The target was the sulfurtransferase complex subunit TusD from Buchnera aphidicola.

Target sequence: MLVYTILVTSSVLESQNSRSAFLFVNSLLHNTSHSIHSIFFYSNGAFNGTTMIKIDEIDLSEKWYKLSKIFSINLYICSTAAQDRGIIPSHIKQCTDLHENIRHGFQLAGLGQLIYAILNTDRFLQF

Starting minibinder sequence: NSFFEDNVREEEYKGYLLIAIKEENKWAMFLVVDDNGVVVYDDEPKEGAKPSEYDKYIEKLKKKVDELLQ

This is the structural model for those sequences.
Amino acid sequence: MLVYTILVTSSVLESQNSRSAFLFVNSLLHNTSHSIHSIFFYSNGAFNGTTMIKIDEIDLSEKWYKLSKIFSINLYICSTAAQDRGIIPSHIKQCTDLHENIRHGFQLAGLGQLIYAILNTDRFLQF
Amino acid sequence: NSFFEDNVREEEYKGYLLIAIKEENKWAMFLVVDDNGVVVYDDEPKEGAKPSEYDKYIEKLKKKVDELLQ
């Protein structure tokens, strides 16, 4: 039994990597005794946690959310990557002119939380 | 017995980690991972690979590693 940390650095719009990450994680959690400490979305991977991007009828951010609820996995978006991409977190209530576009279930996190997760897990995979 | 981890296999080759993962009794995904944890190659057989095809796909991954080392 191994514990994984997963980092996703691409959006569904730019490559297959975010889809491959979801497929791997979904299969790992459903088909093995391995677990995931947390999943981090960095760089363009931050778009995986937004409600702003939908491809056809497929909403990958919703699929990530559902999976996280089933297996109690933390979904983290790098705060700097979110700021650079206009991703607005749900807990900023002082901004009445802005609409949140982060999907429920995703949380902002810093590089330190990623480093902590890497140091406390058996496997690190970056997609 | 073996019912815990037969659905994911790992193998080291020339400093890379080769990972295969099963879904519904077929190999759904084969990965090449470098020593930093970066997935540098991904092979997803269209309808899954039969259990007996494991070695065939692992040899493909080893060829990709050899190409990366050139």

All structures and changes in binding described here were computed, not measured.

## Trial 1: positions 4, 7 and 8

The binder's edits were F to Y at position 4, N to L at position 7 and V to Q at position 8. Strand residue F4 had grazed target T32 and S33, loop residue N7 had hydrogen-bonded to target N31's backbone, and strand residue V8 had rested against target T32.

The combination appeared severely detrimental to predicted binding, so the starting design remained the baseline. No reliable pose emerged. Leucine's side chain cannot hydrogen-bond, which may have contributed.

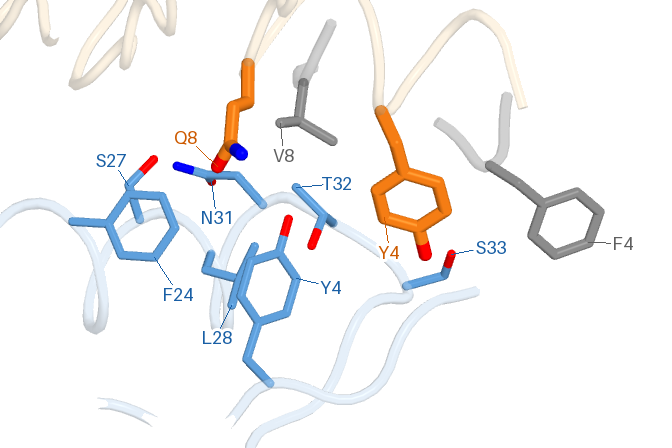
V to Q at position 8 and F to Y at position 4 near target N31, T32 and S33, with old side chains gray, new ones orange and target residues blue. The close-ups each come from a single predicted structure, whose polar contacts are dashed; the description keeps to bonds found in a majority of the models.

## Trial 2: positions 5 and 10

The edits were E to F at position 5 and E to Q at position 10, on the binder's first two strands. E5 had hydrogen-bonded to target S33 and H34, while E10 had hydrogen-bonded to target Y4 and formed a salt bridge with R123.

Given these edits, the variant was expected to fall far short of the baseline and was dropped. Its placement was uncertain, perhaps because both polar anchors had lost their charge.

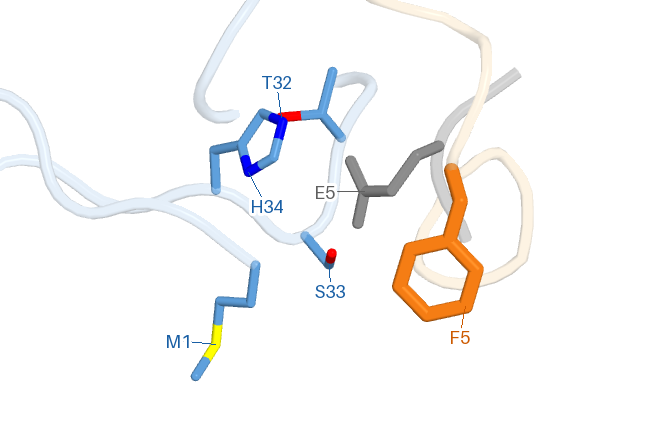
E to F at position 5, overlaid on the earlier pose, near target S33 and H34.

## Trial 3: positions 8, 19 and 38

This trial combined V to H at position 8, I to M at position 19 and V to Q at position 38. V8 had touched target T32, third-strand I19 target L125, and loop residue V38 target Q126.

The edits were expected to weaken the complex and were discarded. H8 hydrogen-bonded to target Y4 and H34, and M19 reached target Y4, F24 and L125. However, Q38 only brushed target Q126, and binder L31 lost target F127. That lost packing may have outweighed the gains.

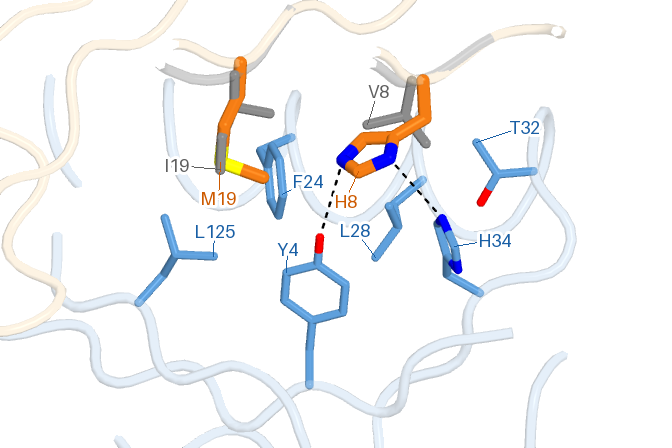
V to H at position 8 and I to M at position 19, with target Y4, F24, H34 and L125.

## Trial 4: positions 22 and 37

The edits were K to L at position 22, in the third strand, and G to E at position 37, in a loop. Their backbones had hydrogen-bonded to target S27 and Q126, respectively.

With both present, the binder's hold was predicted to loosen, and the baseline stood. The model found no dependable pose. Glycine permits unusual backbone angles, so replacing it may have strained the loop.

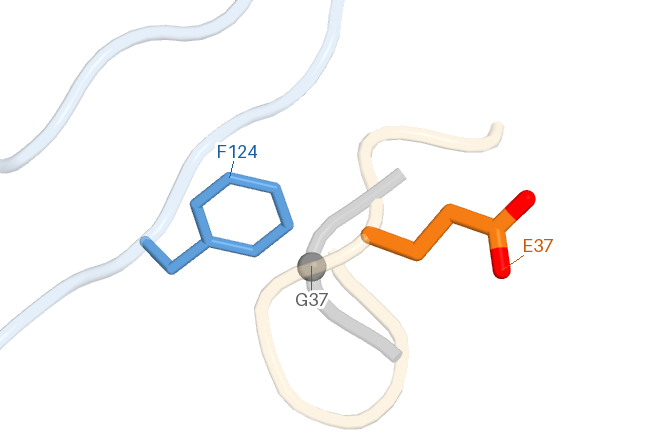
G to E at position 37, overlaid on the earlier pose, beside target F124.

## Trial 5: positions 10 and 39

Here E to K at position 10 accompanied V to F at position 39. E10 had paired with target R123, and loop residue V39 had lain against target F127 while bonding to Q126, backbone to backbone.

The result was likely a much poorer binder, and it was set aside. No convincing complex was modelled. Lysine could have repelled the arginine, and phenylalanine could have crowded the backbone pairing.

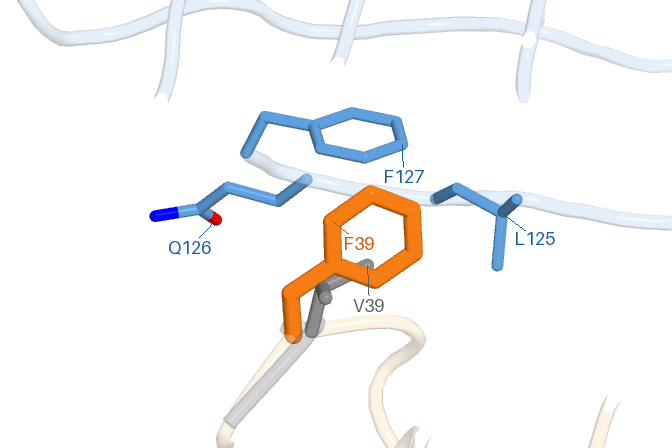
V to F at position 39, overlaid on the earlier pose, with target L125, Q126 and F127.

## Trial 6: positions 5 and 44

The edits were E to Y at position 5 and E to K at position 44. E5 had bonded to target S33 and H34, and loop residue E44 had hydrogen-bonded to target S20 and touched L23.

The variant's predicted binding paralleled the baseline, which was retained. K44 kept both contacts despite the reversed charge, while Y5 made no lasting ones. E5's bonds thus seemed dispensable, casting suspicion on position 10 in trial 2.

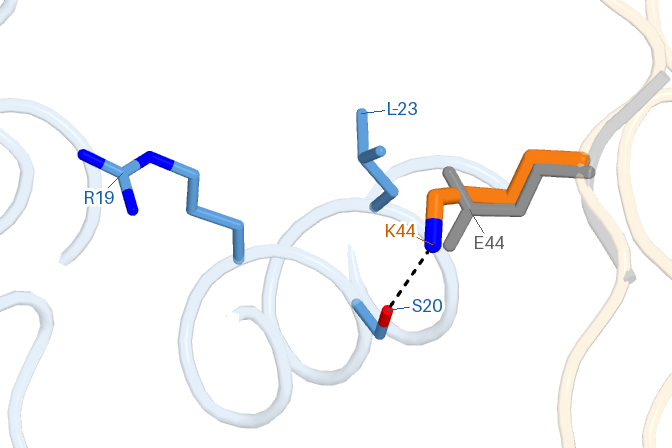
E to K at position 44, with target R19, S20 and L23.

## Trial 7: positions 3 and 42

This trial paired F to Y at position 3 with D to E at position 42. First-strand F3 had no regular partner, and fifth-strand D42 had hydrogen-bonded to target S20.

The pair appeared beneficial to predicted binding and entered the baseline. Y3 still had no regular partner, E42 only skimmed target S20, and binder E44 lost its bond to that serine. The contacts did not explain the gain.

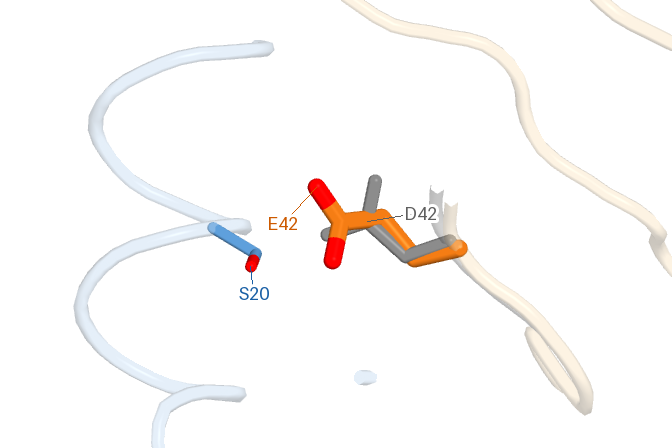
D to E at position 42, beside target S20.

## Trial 8: positions 4, 8 and 21

The edits were F to D at position 4, V to F at position 8 and I to L at position 21. F4 now lay against target N31 and T32, V8 against T32, and third-strand I21 against target F24, S27 and L28.

Given these edits, the variant was expected to fall short of the baseline and was not kept. D4 hydrogen-bonded to target S33, and F8 spread across target F24, L28, T32 and H34, but L21 lost target S27. Leucine's different branching may have fitted this helix less well.

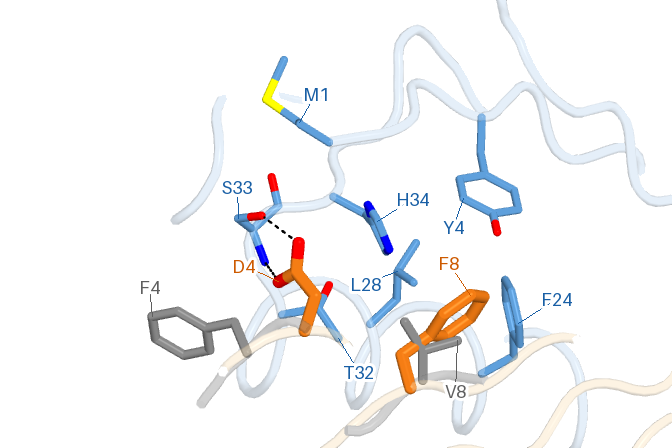
F to D at position 4 and V to F at position 8, with target L28, T32, S33 and H34.

## Trial 9: positions 4, 17 and 31

This trial combined F to E at position 4, L to M at position 17 and L to Q at position 31. F4 had contacted target N31 and T32, third-strand L17 had grazed target R123, and fourth-strand L31 had nestled against target F24 and F127.

The edits were expected to weaken the complex greatly and were abandoned. The pose was unresolved. Polar glutamine plausibly made a poor partner for the two aromatic rings.

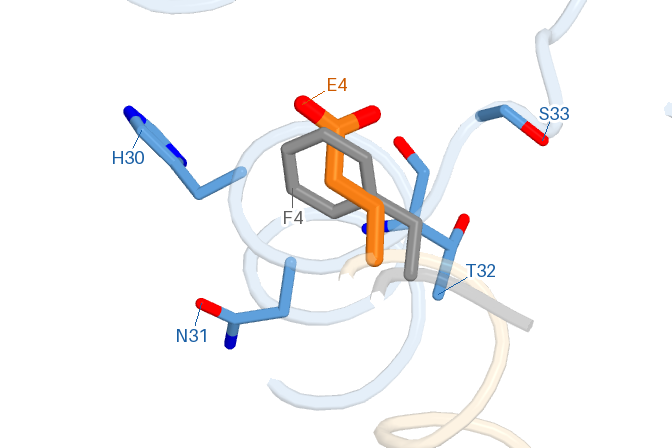
F to E at position 4, near target N31, T32 and S33.

## Trial 10: positions 8 and 21

V to F at position 8 and I to L at position 21 returned with position 4 unchanged. V8 had touched target T32, and I21 target F24, S27 and L28.

With this pair, the hold was predicted to loosen, leaving the baseline in place. F8 again packed broadly, but L21 again missed target S27, and binder K22 lost its backbone bond there. The decline in trial 8 had therefore not required D4.

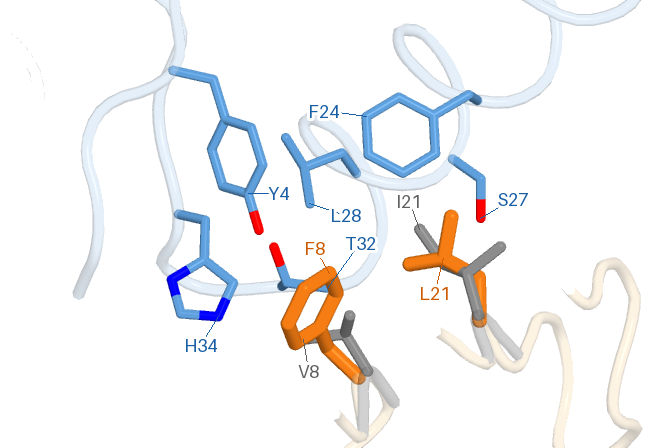
I to L at position 21 and V to F at position 8, with target F24, S27, L28 and T32.

## Trial 11: positions 4 and 7

The edits were F to Y at position 4 and N to S at position 7. F4 had leaned on target N31 and T32, and N7 had bonded to N31's backbone.

This was likely a far poorer binder and went no further. S7 preserved the bond, whereas Y4 of the binder drifted clear of the target. Lost packing may have contributed, though neither edit was tested alone.

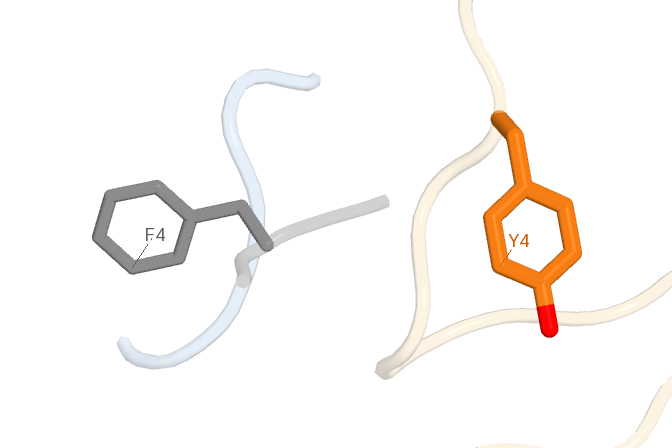
F to Y at position 4, with the old binder overlaid on the new pose and no target residue near enough to draw.

## Trial 12: positions 4 and 38

Here F to R at position 4 accompanied V to T at position 38. F4 had rested on target N31 and T32, and V38 on target Q126.

The variant's predicted binding badly underperformed the baseline, which stayed. Both new residues made only glancing contact, suggesting that these polar side chains packed less well than the nonpolar originals.

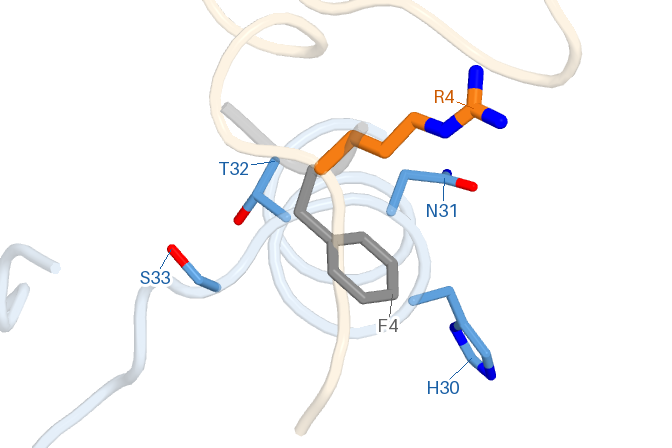
F to R at position 4, near target N31, T32 and S33.

## Trial 13: positions 8, 17 and 56

The edits were V to F at position 8, L to R at position 17 and K to E at position 56. V8 had touched target T32, L17 had grazed target R123, and helical K56 had no regular contact.

Together they appeared beneficial to predicted binding and became the baseline. F8 covered target L28, T32 and H34, and binder Y3 engaged target M1 and H34, although binder F4 lost its packing and E10 its bond to target Y4. R17 sat near the like-charged target R123, and E56 remained free of the target. The ring's wider coverage may have helped, with I21 retained this time, but no edit could be credited alone.

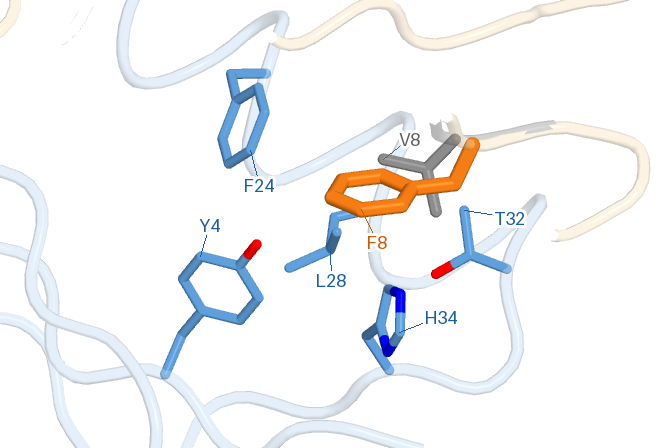
V to F at position 8, with target L28, T32 and H34.

## Trial 14: positions 10 and 22

This trial paired E to Q at position 10 with K to R at position 22. E10 had bridged to target R123, and K22 had brushed target S27 and N31.

Given these edits, binding was expected to fall far below the baseline, and both were dropped. As in the earlier trials that removed E10's charge, no trustworthy pose emerged, implicating the salt bridge.

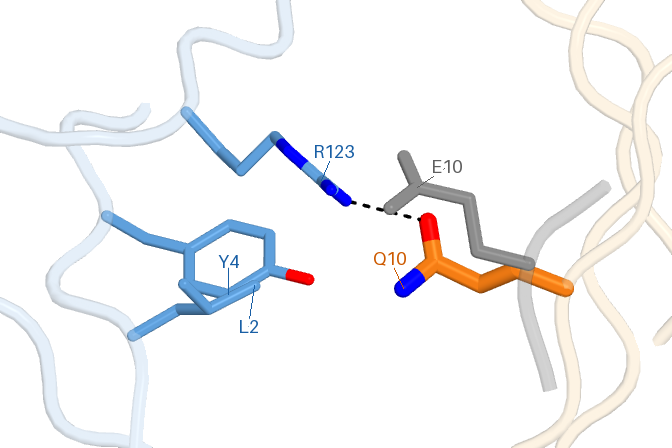
E to Q at position 10, with target L2, Y4 and R123.

## Trial 15: positions 22 and 29

The edits were K to L at position 22 and M to R at position 29. K22 had skimmed target S27 and N31, and fourth-strand M29 had lain across target S20, L23 and F24.

The pair was expected to weaken the complex sharply and was rejected. Docking was uncertain, possibly because arginine brought a charge onto a largely hydrophobic patch.

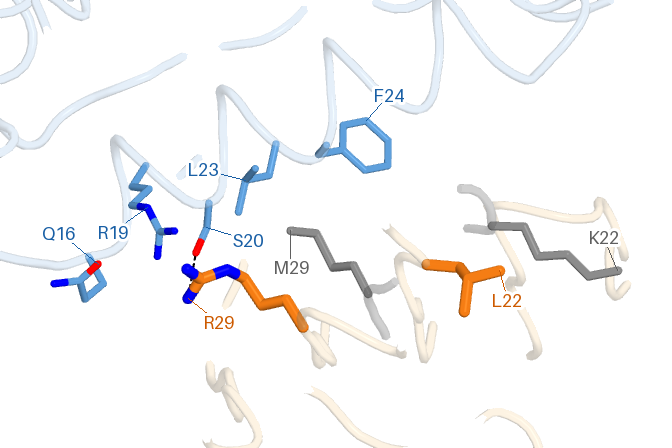
M to R at position 29 and K to L at position 22, with target S20, L23 and F24.

## Trial 16: positions 23 and 31

Here E to F at position 23 accompanied L to H at position 31. Third-strand E23 had hydrogen-bonded to target S27, and L31 had contacted target F24 and F127.

With both present, the hold was predicted to loosen drastically, so the baseline stood. No clear pose was found. Phenylalanine could not supply the bond, and histidine, like glutamine earlier, may have been too polar for position 31.

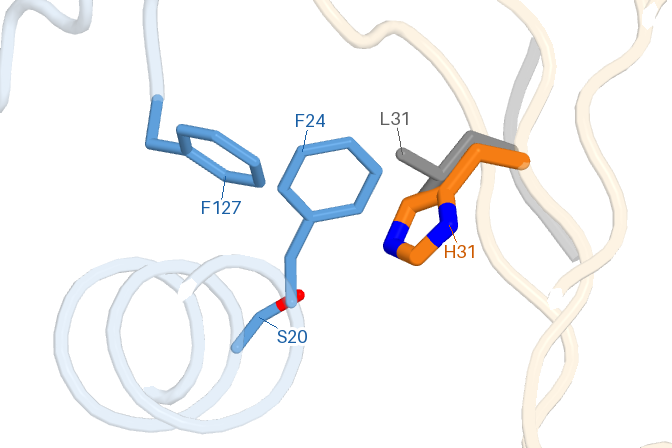
L to H at position 31, with target S20, F24 and F127.

## Trial 17: positions 1 and 28

The edits were N to S at position 1, at the binder's tip, and A to S at position 28, in its fourth strand. Neither original had consistently touched the target.

The result was likely a better binder and became the baseline. S28 brushed target S27 and binder E23 settled against it, while binder I21 lost target F24. These small shifts did not clearly explain the gain.

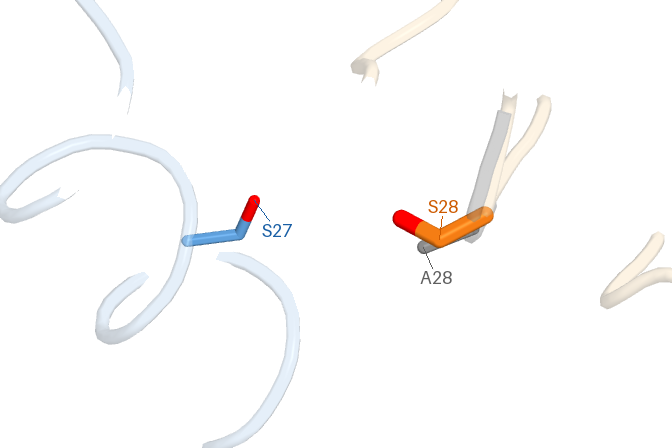
A to S at position 28, beside target S27.

## What the predictions favored

The best design carried the edits of trials 7, 13 and 17. It had a confidently modelled interface and was predicted to bind far better than the start.

Final sequence: SSYFEDNFREEEYKGYRLIAIKEENKWSMFLVVDDNGVVVYEDEPKEGAKPSEYDEYIEKLKKKVDELLQ

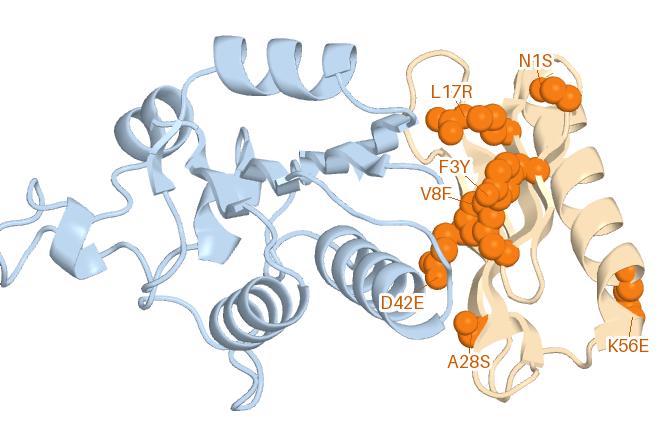
The whole final complex, with the target pale blue, the binder pale orange and side chains differing from the start as orange spheres.

Because edits always came in groups, individual preferences remained inferences. The predictions favored nonpolar binder residues against the target's helix and nearby F127: I21 on S27 and L28, M29 on L23 and F24, and L31 on F24 and F127. An aromatic ring at binder position 8 suited target L28, T32 and H34 in the design that kept I21.

They also favored an acid at binder position 10 facing target R123, hydrogen-bonding side chains at 7 and 23 facing target N31 and S27, and binder G37, V38 and V39 along target Q126. Positions 5 and 44 seemed more tolerant. The changes to avoid were removing the acid at 10, placing polar or charged residues at 29, 31 or 38, using leucine at 21, replacing F4 and adding bulk at 37 or 39.